Edits to an antibody Fv against glucose-inhibited division protein B

The target was glucose-inhibited division protein B from Gammaproteobacteria (residues unprefixed): MRFARSLPLIAAATTWLMLSACGGEEPAAQVPLMVLASQPASHDGQMITTQGVVRYVEDPLHYWIEDEQLRRVGVEPDDMIAPHLGETVKVTGRFHYAPEEGRSLQLHQVEPLE

Starting Fv (heavy chain H: and light chain L:, each numbered sequentially): VH: QVQLQESGPGLVKPSETLSLTCTVSGFSLSGRVLHWVRQAPGKGLEWLGVILPHDRKVYNTPFTSRLTISVDTSKNQFSLKLSSVTAADTAVYYCARANDFAFDHWGQGTLVTVSS VL: EIVLTQSPDFQSVTPKEKVTITCRASQSVSGYLHWYQQKPDQSPKLLIKHASTLASGIPSRFSGSGSGTDFTLTINSLEAEDAATYYCQQESGLQFTFGQGTKLEIK

A model of the two together, with the target as the first chain:
Amino acid sequence: MRFARSLPLIAAATTWLMLSACGGEEPAAQVPLMVLASQPASHDGQMITTQGVVRYVEDPLHYWIEDEQLRRVGVEPDDMIAPHLGETVKVTGRFHYAPEEGRSLQLHQVEPLE
Amino acid sequence: QVQLQESGPGLVKPSETLSLTCTVSGFSLSGRVLHWVRQAPGKGLEWLGVILPHDRKVYNTPFTSRLTISVDTSKNQFSLKLSSVTAADTAVYYCARANDFAFDHWGQGTLVTVSS
Amino acid sequence: EIVLTQSPDFQSVTPKEKVTITCRASQSVSGYLHWYQQKPDQSPKLLIKHASTLASGIPSRFSGSGSGTDFTLTINSLEAEDAATYYCQQESGLQFTFGQGTKLEIK
């Protein structure tokens, strides 16, 4: 169920119960970096699964993931992502967007990909 | 203010282990991305290896059996050991700091000659 | 392994002329290509990062362009102090490689 947000009215009670059966976590939508970069406001506050290569900059230190077209989402906390610097990862977390802050993902899970 | 300085013996005998130390100042070594690069006399640059956050190490593939890099954060020292050296390992050895994988600070380099 | 091939290997150049050095990658490196200058008996110095961004303190007569497999370093109006060897570098797969170098000398 991909944010079938159109169903929270009638099927919401049933859909809500089905979602809650997954241990009370909100399901994460699979959203490529391209979509997060082009439509960031549409995904603000959502649980997202996406993928990219882990990059960094220092002074100040921060990390992001990016795709082959250099579209980017910041990632935190540093301790979850730093072990994966330079690797391609699949990440799940809560997406945030603010015009001054940009696009970021508060990580819940990181999985290396090859 | 960032400084890197290589040190070690200038002469190493064939079949022995080459050991070098890079001492850093102007930044904390903890969590930083540091590389070893070498240059044989009259030749081009050759990347040897990198240390990444959380003590991850990646070596240039042909060196994986001979090369060890390590960090002592309490001394701000980044080290290299290259075993079983031959004359082909004669080079100037550089340590370098990377930012987003571009080498923006380099040590002055130290020449190591492998000779009987 | 990604091989970087620079052209030319050597060029004798006249001050004030425009100089172009190329770097061709055997596979795409996207925009992750960097350029270094090395003068005799000195350490390499970063000139250009990520294909086209000037490093701090580098004169504006240096510029870089390209993406994918084909990259160019340009020196507009060469100065005598630009006599050096120039290297490109890529980072794909955490296996860093350099081009073979391009030596510029003053005529």

All structures and binding outcomes here were predicted from models, not measured.

The first candidate, H:D100F with L:Y32A, was predicted to reduce affinity greatly compared with the starting design. H:Asp100 had formed a salt bridge with target Arg55 and rested against Trp64, while L:Tyr32 had covered Arg55, Glu66 and Leu70 and hydrogen-bonded to Glu66. The edited Fv could not be placed reliably, and neither edit could be blamed alone. The starting design remained the incumbent.

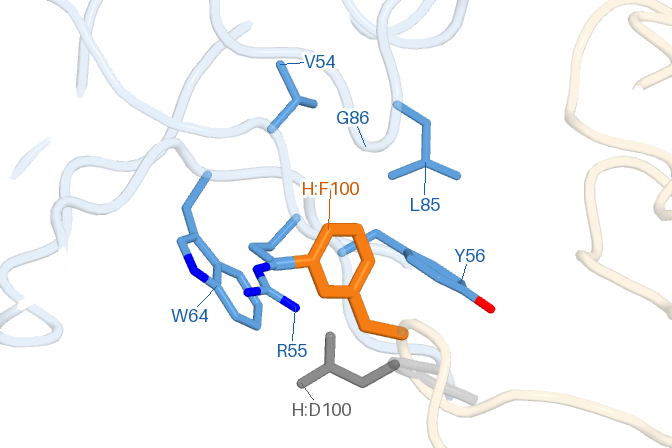
H:D100F is shown with the old side chain gray, the new one orange, and target residues including Arg55, Tyr56 and Trp64 blue. Throughout, dashed lines are the polar contacts of just the one model drawn; the text goes by what most predictions agree on, which may be fewer bonds.

H:F101I appeared to impair modelled binding severely and was discarded. In CDR-H3, H:Phe101 had lain against Arg55, Tyr56, Leu85 and Gly86; with isoleucine, no dependable binding arrangement emerged. A smaller, branched side chain probably could not replace the broad face of the ring.

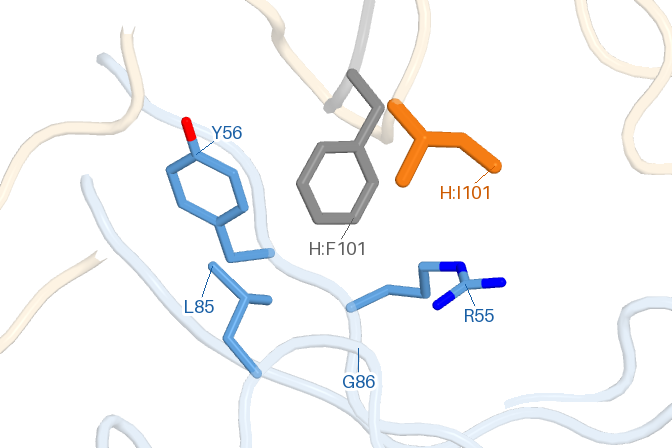
H:F101I is shown with target Arg55, Tyr56, Leu85 and Gly86.

When H:R97Y and L:S30D were introduced into the incumbent, predicted binding was weakened, and both were dropped. H:Arg97 had only grazed Glu58 and Asp59, as L:Ser30 had Glu68. The Fv now sat differently, with H:Tyr97 contacting and hydrogen-bonding to Asp59, and L:Asp30 meeting target Tyr97 and pairing with Arg103. These contacts belonged to another binding arrangement, so they were not simple additions to the original interface.

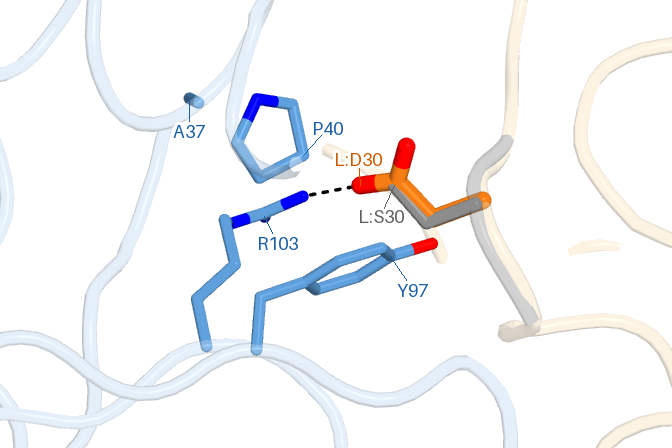
L:S30D is shown near target Ala37, Pro40, Tyr97 and Arg103, with the old binder superimposed on the new pose.

With H:H54K and H:D100Q applied, binding was predicted to be enhanced, and this candidate became the incumbent. In CDR-H2, H:His54 had touched only Pro83, whereas the longer, positively charged lysine also reached Ala82 and formed a salt bridge with Asp79. H:Gln100 exchanged the aspartate's Arg55 salt bridge and Trp64 contact for a backbone hydrogen bond to Tyr56 and packing against Val57. H:Phe101 lost contact with Arg55 and Gly86. Either edit, or both, could have produced the gain.

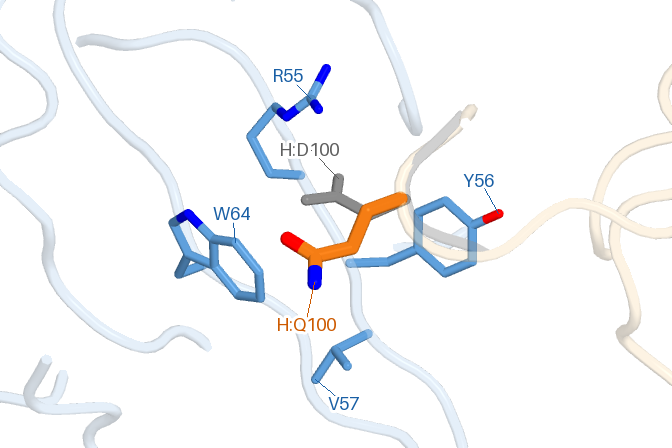
H:D100Q is shown with target Arg55, Tyr56, Val57 and Trp64.

H:N99D was expected to weaken the complex and was not retained. Aspartate kept the hydrogen bond from this CDR-H3 position to the Glu58 backbone but lost the asparagine's packing against that residue. H:Arg97 gained salt bridges with Glu58 and Asp59, while H:Arg56 lost its hydrogen bond to the Pro83 backbone. A negative charge beside this acidic loop may have cost more than the new pairings returned.

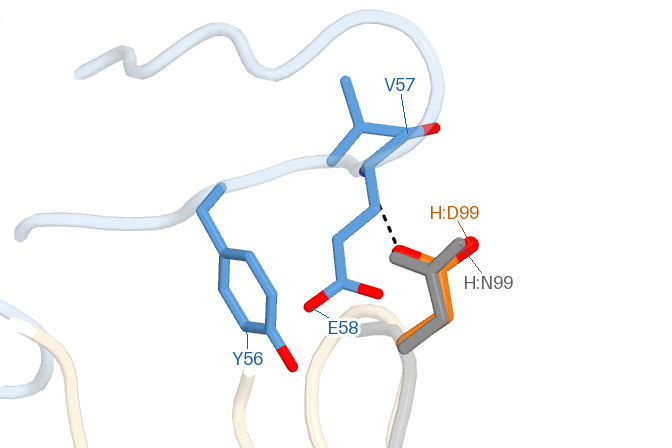
H:N99D is shown with target Tyr56, Val57 and Glu58.

The H:R56H variant bound far worse in the prediction, leaving the incumbent in place. From CDR-H2, H:Arg56 had hydrogen-bonded to the backbones of Pro83 and Leu85 and formed a salt bridge with Glu87. Histidine merely brushed Pro83, probably being too short and too weakly charged to span those partners. Elsewhere, H:Phe101 regained Gly86 and H:Lys54 lost Ala82.

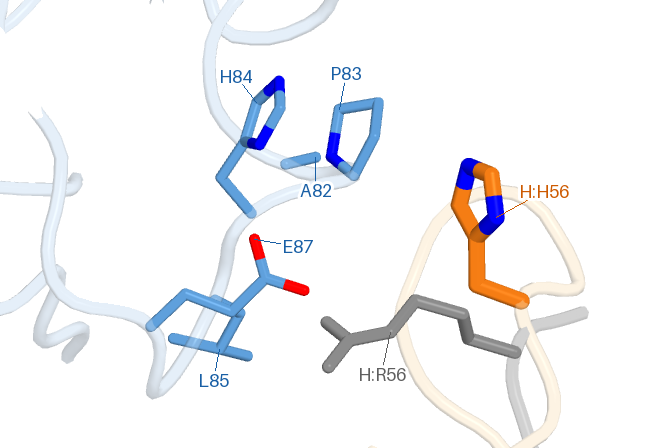
H:R56H is shown with target Pro83, Leu85 and Glu87.

H:P53L, compared with the incumbent, was predicted to reduce affinity sharply and was rejected. The CDR-H2 proline had rested on Leu85, whereas leucine lay against Leu61 and Tyr63. Neighbouring H:Lys54 lost its contact with Pro83, although L:Ser30 gained a hydrogen bond to Glu68. The compact, rigid proline may have held the loop in a shape that suited this surface.

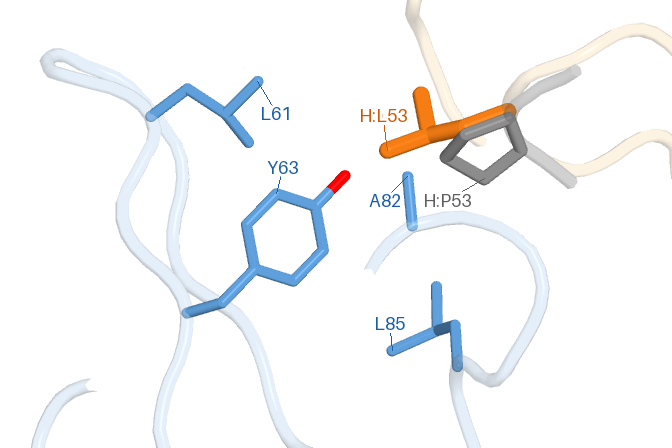
H:P53L is shown with target Leu61, Tyr63, Ala82 and Leu85.

L:L94E appeared to impair computed binding and was set aside. Like leucine, glutamate at this CDR-L3 position touched Gly86, but it brought a negative charge close to Glu87, making repulsion a likely cause. H:Pro53 picked up the Ala82 contact that H:Lys54 lost, and H:Phe101 regained Gly86.

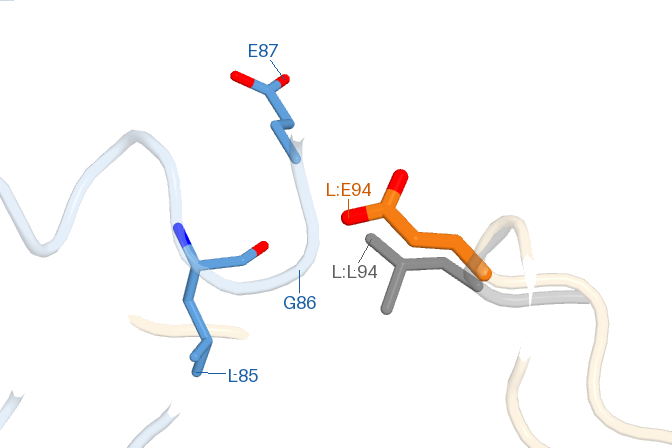
L:L94E is shown with target Leu85, Gly86 and Glu87.

When H:R56K and H:F101L were introduced, modelled binding was weakened, so the incumbent stood. H:Lys56 lay against Pro83 and preserved both the hydrogen bond to its backbone and the Glu87 salt bridge, but lacked arginine's bond to Leu85. H:Leu101 kept the ring's contact with Tyr56 but not with Leu85. H:Lys54 also lost Ala82, and H:Gln100 its backbone hydrogen bond to Tyr56. Conserving charge and hydrophobicity was apparently insufficient, though the cost could not be divided between the edits.

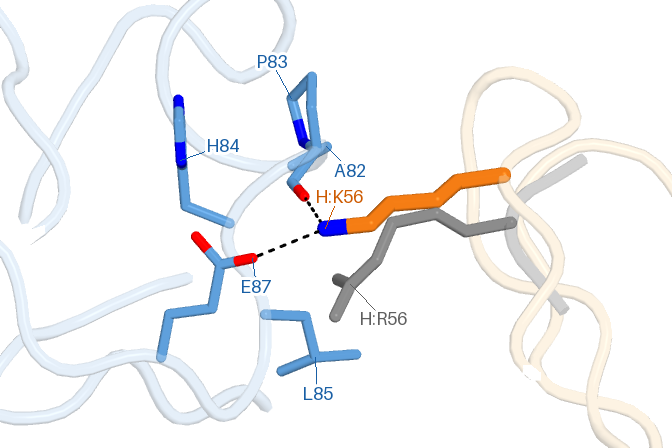
H:R56K is shown with target Pro83, Leu85 and Glu87.

With L:S92K applied, predicted binding was enhanced, and the edit was carried forward. The CDR-L3 serine had made no persistent target contact. Lysine came just within reach of Glu68, and L:Tyr32 gained a hydrogen bond to Arg72. Attraction to the acidic Glu68 was a plausible explanation, although direct contact was slight.

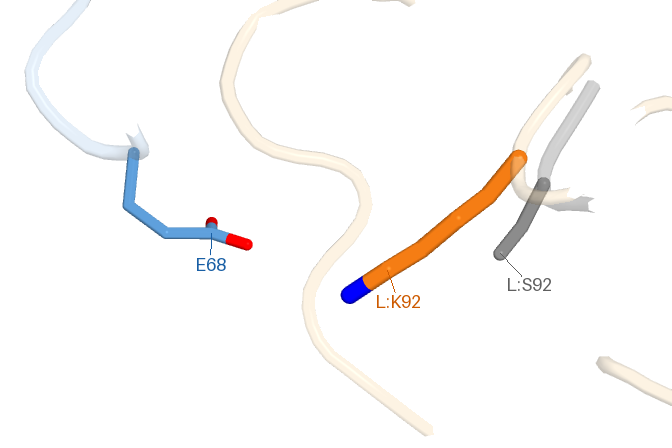
L:S92K is shown with target Glu68.

L:Y32Q together with L:E91F was expected to leave the strength of the complex about unchanged, and the incumbent was kept. L:Gln32 retained tyrosine's contact with Arg55 and hydrogen bond to Glu66, but not its packing against Glu66 and Leu70 or its bond to Arg72. L:Phe91 replaced glutamate's salt bridge to Arg55 with a hydrogen bond from its own backbone. New hydrogen bonds also joined the L:Lys92 backbone to Arg55 and L:Ser30 to the Glu68 backbone, perhaps offsetting the losses.

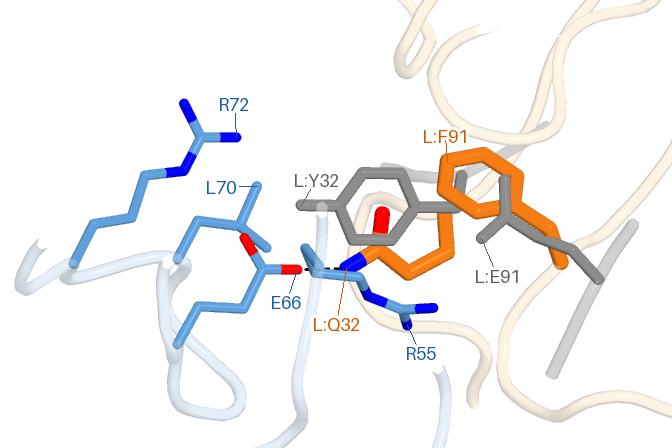
L:Y32Q and L:E91F are shown with target Arg55, Glu66, Leu70 and Arg72.

The variant carrying H:Q100D and L:Y32W bound far worse, as modelled, and was discarded. H:Asp100 gave up Val57, recovered Trp64 and the Arg55 salt bridge, and made backbone hydrogen bonds with Arg55 and Tyr56. L:Trp32 added Val53 and kept tyrosine's contacts except the Arg72 bond. Elsewhere, L:His50 hydrogen-bonded to Arg55, H:Phe101 regained Gly86 and H:Lys54 lost Ala82. These contacts did not explain so large a decline.

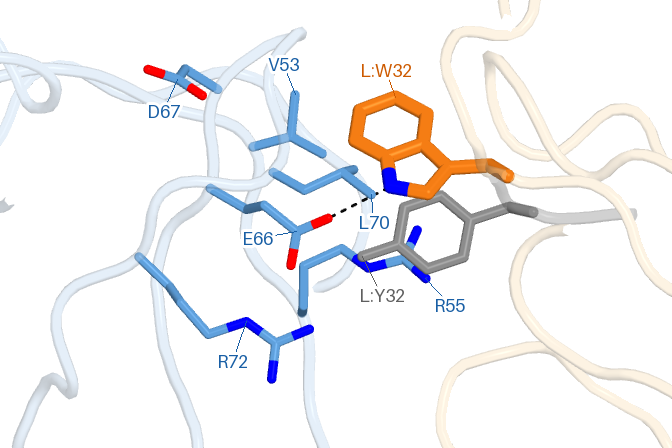
L:Y32W is shown with target Val53, Arg55, Glu66, Leu70 and Arg72.

H:Q100D alone, compared with the incumbent, was predicted to reduce affinity greatly, so glutamine stayed. Aspartate again touched Trp64 and engaged Arg55 through a salt bridge and a backbone hydrogen bond. Glutamine's contacts with Tyr56 and Val57 disappeared, as did the bond from L:Tyr32 to Arg72. The salt bridge may not have repaid the cost of removing water from a charged group. This reversion isolated the value of H:Gln100 and suggested that the preceding decline needed no contribution from tryptophan.

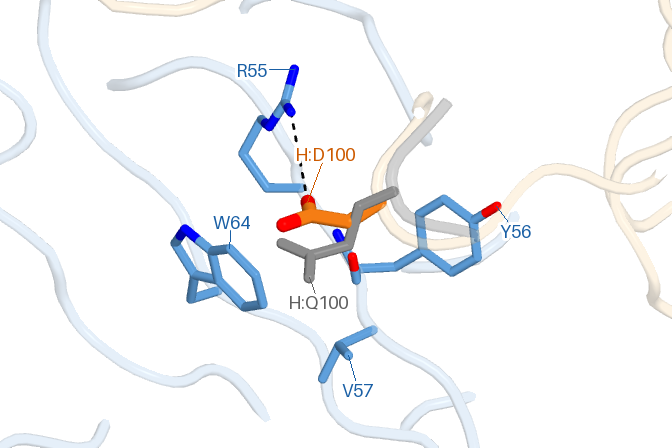
H:Q100D is shown with target Arg55, Tyr56, Val57 and Trp64.

H:N99T with L:S28N appeared to impair predicted binding, and neither was kept. H:Thr99 lost asparagine's packing and hydrogen bond at Glu58 and only skimmed Tyr56. In CDR-L1, L:Asn28 lightly touched Glu68, where serine had had no lasting partner. H:Pro53 gained Leu61 and H:Gln100 a backbone hydrogen bond to Arg55, but H:Lys54 no longer lay against Ala82 and Pro83, nor H:Arg56 against Glu87. Losing the hold on Glu58 may have mattered, although neither edit was tried alone.

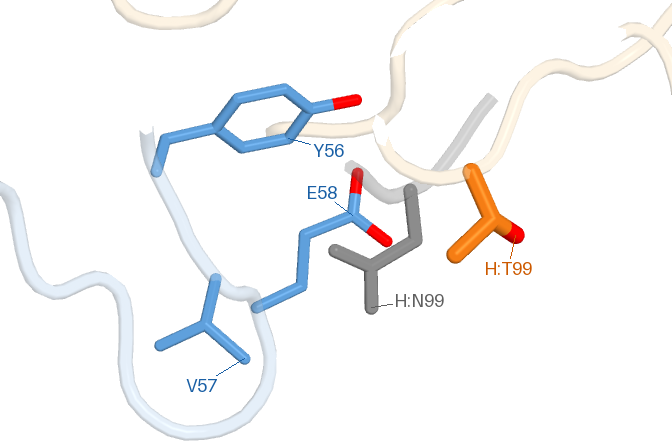
H:N99T is shown with target Tyr56, Val57 and Glu58.

When L:E91D was introduced, computed binding was improved, and the candidate became the incumbent. Aspartate in CDR-L3 kept glutamate's salt bridge with Arg55, while L:Tyr32 lost its bond to Arg72. The contacts did not account for the gain, though a shorter side chain might sacrifice less freedom in making the same pairing.

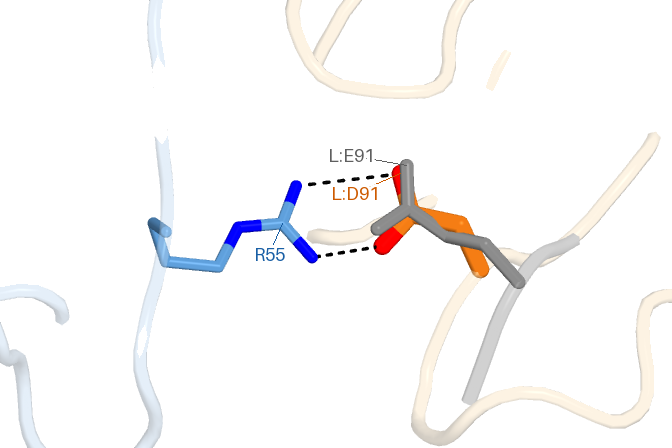
L:E91D is shown with target Arg55.

The best design carried H:H54K, H:D100Q, L:E91D and L:S92K and was predicted to bind far better than the start, with a confidently modelled interface: VH: QVQLQESGPGLVKPSETLSLTCTVSGFSLSGRVLHWVRQAPGKGLEWLGVILPKDRKVYNTPFTSRLTISVDTSKNQFSLKLSSVTAADTAVYYCARANQFAFDHWGQGTLVTVSS VL: EIVLTQSPDFQSVTPKEKVTITCRASQSVSGYLHWYQQKPDQSPKLLIKHASTLASGIPSRFSGSGSGTDFTLTINSLEAEDAATYYCQQDKGLQFTFGQGTKLEIK

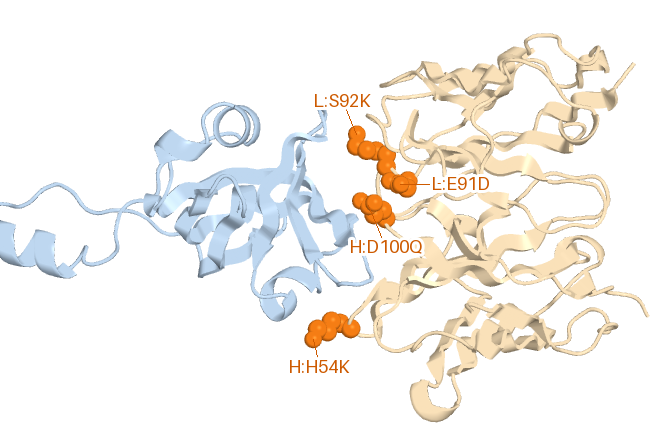
The final complex is shown with the target pale blue, the binder pale orange and the side chains that differ from the start as orange spheres.

Overall, the predictions favored positive side chains facing the target's acidic residues. In the final model, H:Arg56 paired with Glu87 while bonding to the Pro83 and Leu85 backbones, and L:Lys92 formed a salt bridge with Glu68. H:Lys54 paired with Asp79 and H:Arg32 with Glu58 and Asp59, though neither contribution was isolated. Along Tyr56 to Glu58, the neutral amides H:Asn99 and H:Gln100 were preferred, and against Leu85, aromatic H:Phe101 and compact H:Pro53. Arg55 was well served by the short acid L:Asp91 alongside L:Tyr32, although a combined replacement of both positions had been tolerated. The predictions disfavored acidic residues at H:99, H:100 and L:94, histidine at H:56, isoleucine at H:101 and leucine at H:53, even where such edits brought new contacts.